Nanobody mutations against a Rhodoferax metal-binding protein

The target, a metal-binding protein from Rhodoferax sp.: MRFILLLALWLVVGSLGHTTETQDTPTISLYAPRQCQPCADWAAQLAAAGYMLDWQEKEPAALRKIERWLNVPSGYESLHIARVKGYFLAGPIPMPAIQRLITEKPSARGLVRAEGGTIHLVGHDGRVVATPWP

The starting nanobody (numbered sequentially, not by an antibody scheme): QVQLQESGGGLVQAGGSLRLSCAASGTIGSILQTGWYRQAPGKERELVAGINILGKLYYADSVKSRFTISRDNAKNTVYLQMNSLKPEDTAVYYCAALDIRKVPRYYWGQGTQVTVSS

The predicted pose of the binder on its target:
Amino acid sequence: MRFILLLALWLVVGSLGHTTETQDTPTISLYAPRQCQPCADWAAQLAAAGYMLDWQEKEPAALRKIERWLNVPSGYESLHIARVKGYFLAGPIPMPAIQRLITEKPSARGLVRAEGGTIHLVGHDGRVVATPWP
Amino acid sequence: QVQLQESGGGLVQAGGSLRLSCAASGTIGSILQTGWYRQAPGKERELVAGINILGKLYYADSVKSRFTISRDNAKNTVYLQMNSLKPEDTAVYYCAALDIRKVPRYYWGQGTQVTVSS
Repeated sequence: MRFILLLALWLVVGSLGHTTETQDTPTISLYAPRQCQPCADWAAQLAAAGYMLDWQEKEPAALRKIERWLNVPSGYESLHIARVKGYFLAGPIPMPAIQRLITEKPSARGLVRAEGGTIHLVGHDGRVVATPWP
Repeated sequence: QVQLQESGGGLVQAGGSLRLSCAASGTIGSILQTGWYRQAPGKERELVAGINILGKLYYADSVKSRFTISRDNAKNTVYLQMNSLKPEDTAVYYCAALDIRKVPRYYWGQGTQVTVSS
């Protein structure tokens, strides 16, 4: 819907008929080591939920650099990290949390998984928001 | 475990068409998605089109409406129909499959050259 306003520059879209063939399947860039069964398990969940994966194999040192580049807060280093729609996903984020993120589009850097399994937003100031994200 | 064989590349004039094929063989029962990547000289490899196990499609903005991905499950083959080719489409095109067996990774074909002359 957000880009419909840009496409609505076609103010006299009479009988044009909107094309519904546009595929709006989000791409998730997944940075993960070559041999990582938990990464593969999470990737399978993403694919089953309809996400297109761009898997990029990274050695652990490169993963640490990517975490720094994405501004993942200290203490949330993960076996894998992903990007979707401008957000980072640090670790195995559940599908409902990702779907909510893409739908609500909060002003945030991304999501982290705490050791207790709860999911939290990370604000642009680098703070982990204490209230869990669904 | 998974072997991918690309075919259909070649030299074509701008505005022309090519159809790439990617035949998969081996232990292919755990492939979750198949995609076409391309890599031009001096550039990073980019995903241009994909199809996942649910049949959902992806296209990069640079190829939307010109490229069509399809799948023939009986032949374990994924196709990329490339129409209205431009010189900037010149690249090595790679088929890739995401397999999640014991060694989760993309499996890659050898690549096929597509060259679009002006």

The structures here are predictions, and every verdict on binding is computed from them rather than measured.

Variant 1. Per the model, binding after Q33N in CDR1, with K56R and L57T in CDR2, moves downward relative to the running best, here the starting design. Binder Q33 originally lies against target strand residues M52 and L53 and hydrogen-bonds to the L53 backbone, while binder K56 and L57 only graze the target. The shorter asparagine may not reach that backbone, but the variant cannot be placed reliably on the target, so this remains a guess. The mutations are dropped.

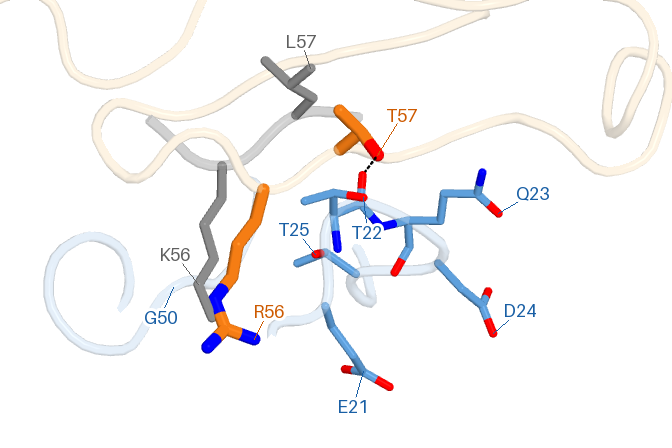
L57T and K56R near target residues E21 to T25 and G50, with old side chains gray, new ones orange and target residues blue. In every panel, a dashed line is a polar contact in that particular model; the text counts only contacts that most of the models share.

Variant 2. Between the running best and the variant with G50D in CDR2 and Y106F in CDR3, neither is clearly the better predicted binder. Binder D50 gains contact with target M52. Binder F106 keeps a ring against target W55, but loses the tyrosine's contact with D54 and its hydrogen bond to the L53 backbone. The pose shifts, trading other contacts too, and gains may offset losses. Neither mutation is kept.

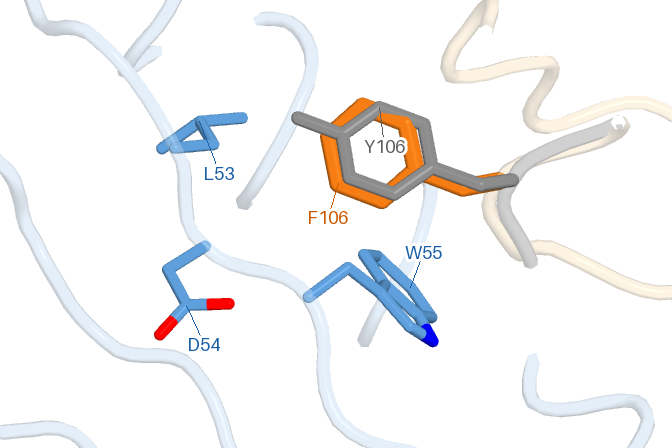
Y106F beside target L53, D54 and W55, with the old binder laid onto the new pose.

Variant 3. With L57G in CDR2 and L98R in CDR3 in place, the binder roughly matches the running best in predicted binding. Position 57 stays peripheral. Binder L98 offers a hydrophobic surface to target L53 and W55, which the charged arginine hardly reaches. New contacts around target G50 and M52, including a hydrogen bond from binder N52, may compensate. The starting design stays.

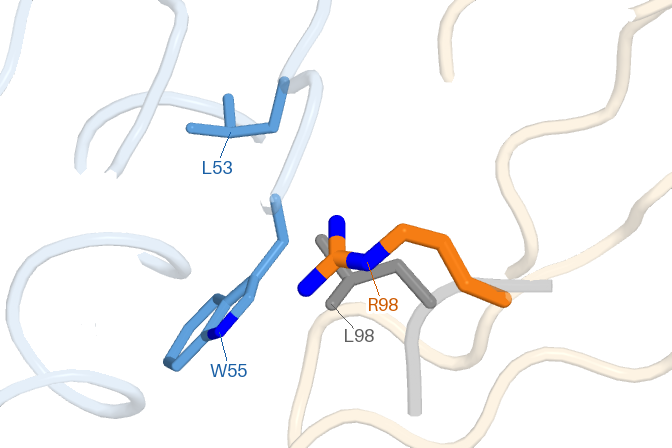
L98R beside target L53 and W55.

Variant 4. After N52T and Y58R, both in CDR2, the binder is expected to gain affinity over the running best. Binder T52 settles against target M52, which the asparagine only brushed. Binder Y58 lay on target T27 and M52; the arginine keeps M52, reaches T25 and forms a salt bridge with D24, although it also approaches the positive target K85. The charge pair and closer packing plausibly outweigh that repulsion and a lost hydrogen bond from binder framework Y37 to target D54. Both mutations carry forward.

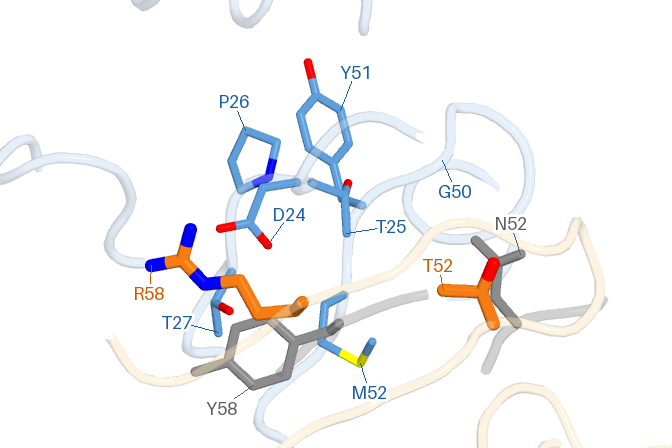
Y58R and N52T with target D24 to T27 and G50 to M52.

Variant 5. Modeling suggests that, upon L32V in CDR1 and R58K in CDR2, the binder gains a great deal of affinity. The smaller valine rests on target helix residue A47, as the leucine did. Binder K58 lies against target D24 without the arginine's salt bridge or its contacts with T25 and M52, but it also escapes target K85. Less repulsion may help, though the contacts do not readily explain so large a gain, and neither mutation is tested alone. This variant becomes the running best.

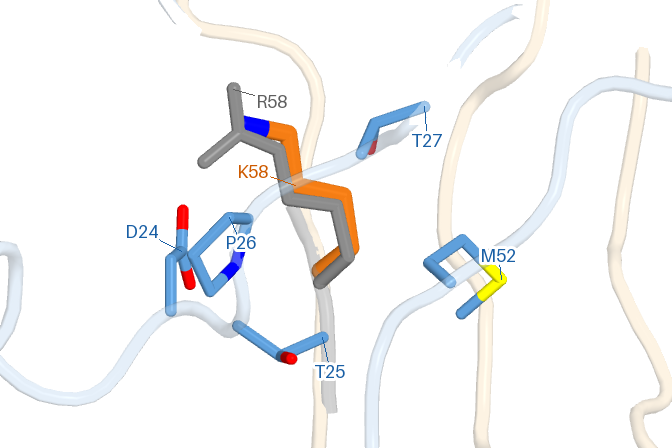
R58K with target D24 to T27 and M52.

Variant 6. Per the model, binding after I28T in CDR1 and K56R in CDR2 moves neither up nor down appreciably. Binder position 28 has no stable contact either way. At binder position 56, arginine lies against target T25 and G50 just as lysine now does, so these long, positive side chains seem interchangeable. The running best is unchanged.

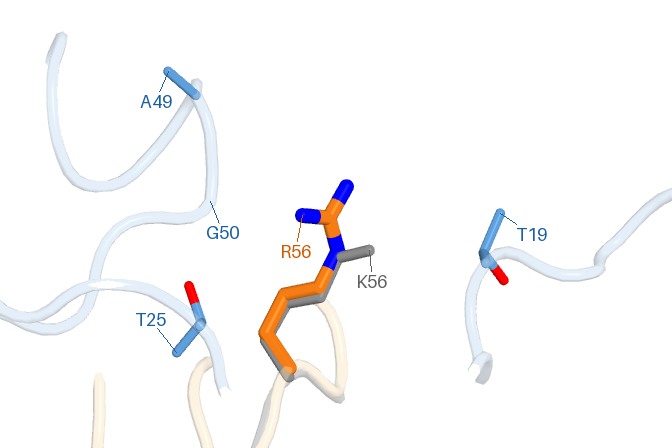
K56R near target T19, T25, A49 and G50.

Variant 7. Of the running best and the variant with L57T in CDR2 and V103F in CDR3, the model prefers neither. Binder position 57 hydrogen-bonds to target T25 backbone to backbone, an interaction available to both leucine and threonine. At binder position 103, contact moves from target R34 to Q35, apparently an even exchange between hydrophobic side chains on a polar loop. Neither mutation is kept.

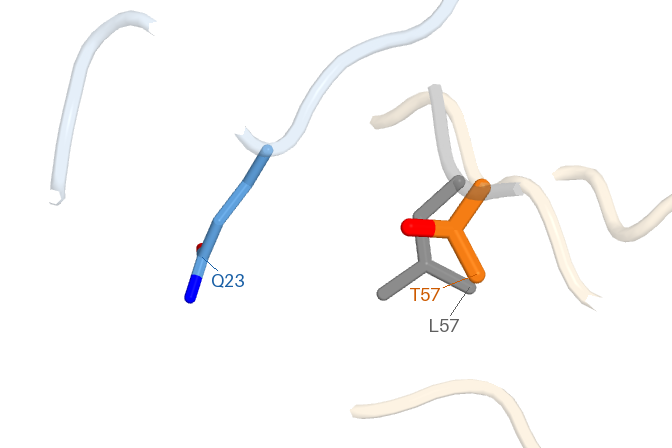
L57T near target Q23.

Variant 8. With L57T in CDR2 and R101S and V103N in CDR3, the binder is predicted to outperform the running best. Binder T57 preserves the backbone bond to target T25, and S101 grazes target A40, much as the arginine did. Binder N103 leaves target R34 to lie against Q35 and hydrogen-bond to its backbone, which valine's side chain cannot do. Binder L54 also gains contact with target A48. The new hydrogen bond is an attractive explanation, though it is not isolated. All three mutations carry forward.

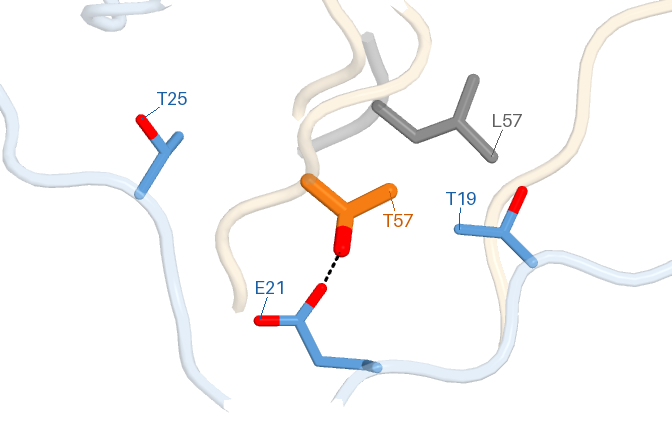
L57T near target T19, E21 and T25.

Variant 9. After V32M in CDR1, G55F in CDR2 and N103P in CDR3, expected affinity falls far below that of the running best. Binder M32 still meets target A47, and F55 finds no lasting partner. Proline, with no hydrogen-bond donor, loses the bond to target Q35 and only skims that loop, while binder L54 leaves target A48. These losses may account for the fall, as may strain from replacing a flexible glycine. The variant is discarded.

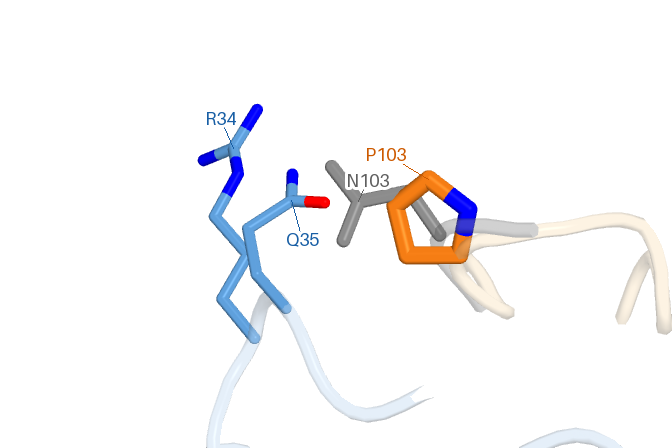
N103P beside target R34 and Q35.

Variant 10. Modeling suggests that, upon T57V in CDR2 and Y106D in CDR3, the binder loses affinity. Binder V57 retains the backbone bond to target T25. In the running best, binder Y106 lies against target W55 and hydrogen-bonds to its backbone; aspartate does neither. A short, charged side chain is a poor partner for a broad indole ring, making Y106D the likelier cause. The running best stays.

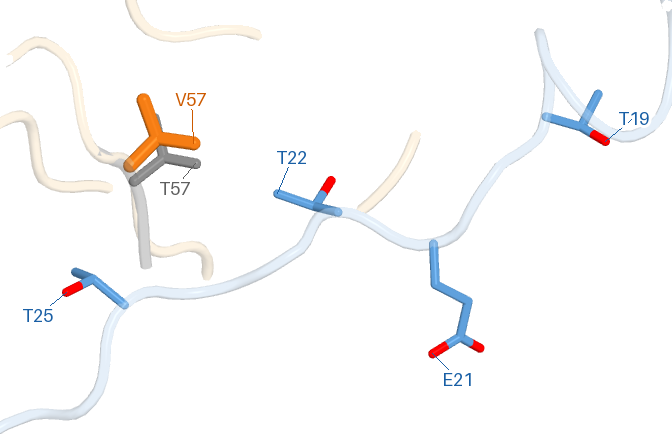
T57V near target T19, E21, T22 and T25.

Variant 11. Per the model, binding after L98S, I100S and S101D, all in CDR3, moves sharply downward. Binder L98 covered target L53 and W55, and I100 covered helix residues A43 and A44. Now S98 merely grazes target A47, S100 and D101 hold no stable contact, and the binder adopts a different pose. L98R was tolerated in variant 3, so the damage may reflect losing I100, or both hydrophobic side chains at once. Nothing is kept.

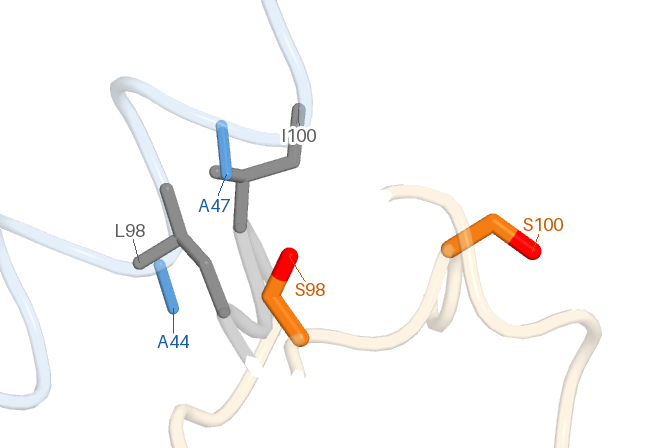
I100S and L98S near target A44 and A47, with the old binder laid onto the new pose.

Variant 12. Of the running best and the variant with G50L and K56R in CDR2 and P104L in CDR3, the better predicted binder is the running best, by far. Binder L50 gains contact with target M52, while R56 keeps target T25 but loses G50. Binder L104 adds target L30 and C39 to the proline's partners, A40 and W55. Despite further new contacts, binder Q33 leaves target M52, L54 leaves A48, and T57 loses its bond to T25. The added bulk may unsettle the wider interface. The variant is dropped.

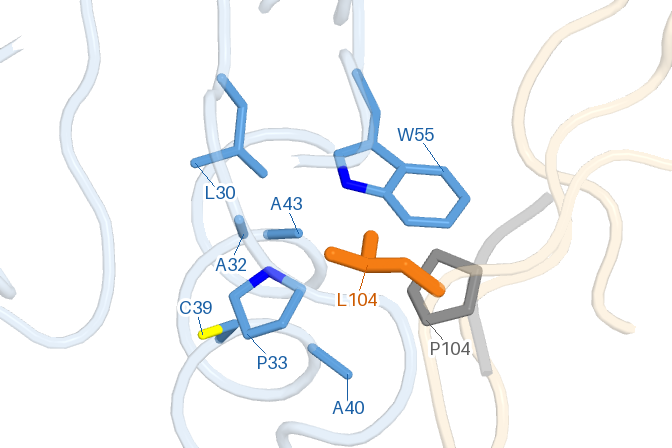
P104L among target L30, C39, A40, A43 and W55.

Variant 13. With T57N in CDR2 and P104M in CDR3, the binder is predicted to underperform the running best. Binder N57 keeps the backbone bond to target T25, and M104 reaches the same extra residues as leucine did. Binder K58 gains a salt bridge with target D24, but Y59 loses its backbone bond there. Binder L54 and L98 leave target A48 and W55, respectively, and binder R105 nears the like-charged target R34. The compact, rigid proline may hold CDR3 in a better shape. Neither mutation is kept.

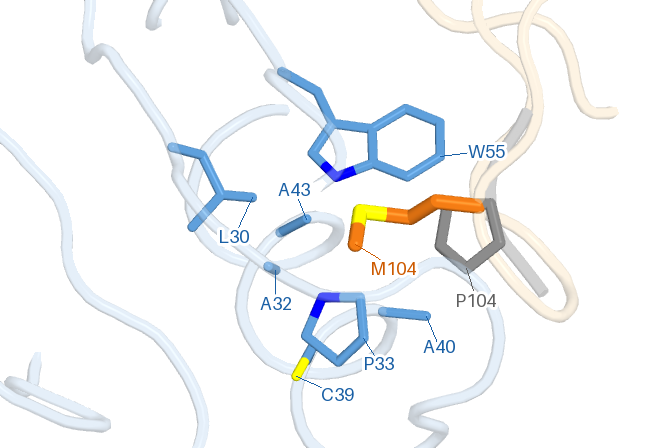
P104M among target L30, C39, A40, A43 and W55.

Variant 14. After N103S and Y106I in CDR3, the binder is expected to show a large loss in affinity relative to the running best. The shorter serine gives up the hydrogen bond to target Q35. Isoleucine hardly meets target W55 and loses the bond to its backbone, which suggests that hydrophobicity alone cannot replace a ring here. The two effects cannot be separated, and the running best stands.

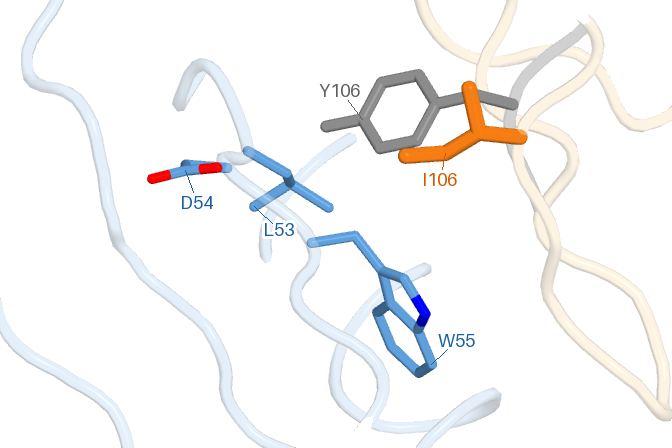
Y106I beside target L53, D54 and W55.

Variant 15. Modeling suggests that, upon K102L, N103Y and Y106K in CDR3, the binder loses much of its affinity. Binder position 102 remains marginal, near target Q37 and A40. Binder Y103 touches target Q35 without the hydrogen bond, and K106 has no stable partner. The same two anchors are lost as in variant 14, probably with the same consequence. These mutations are dropped.

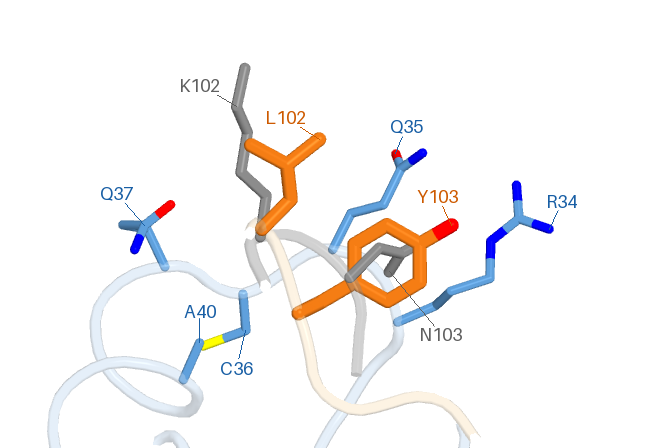
N103Y and K102L near target R34 to Q37 and A40.

The best design overall is variant 8, predicted to bind far better than the start. It carries L32V, N52T, L57T, Y58K, R101S and V103N.

Its sequence: QVQLQESGGGLVQAGGSLRLSCAASGTIGSIVQTGWYRQAPGKERELVAGITILGKTKYADSVKSRFTISRDNAKNTVYLQMNSLKPEDTAVYYCAALDISKNPRYYWGQGTQVTVSS

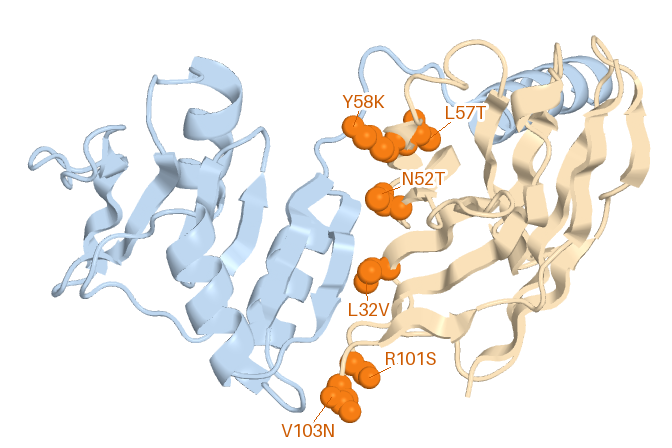
The final complex, with the target pale blue, the binder pale orange and side chains that differ from the start as orange spheres.

Along the target's M52 to W55 strand, the predictions favor binder Q33 bonding to the L53 backbone, T52 against M52, and L98, P104 and an aromatic residue at 106 around W55. The target's alanine-rich helix is met by hydrophobic side chains: binder P104 on A40, I100 on A43 and A44, V32 on A47 and L54 on A48.

The target's loops take polar partners. The favored design has binder N103 bonding to the Q35 backbone, K58 beside D24, and framework K64 in a salt bridge with D24. Binder positions 57 and 59 bond to target T25 and D24 through their backbones, and lysine or arginine serves at 56.

The predictions disfavor non-aromatic residues at binder position 106, larger replacements for P104, small polar residues at both 98 and 100, and loss of the hydrogen bond from 103. Because mutations come in groups, each preference is an inference, and extra contacts alone do not ensure better predicted binding.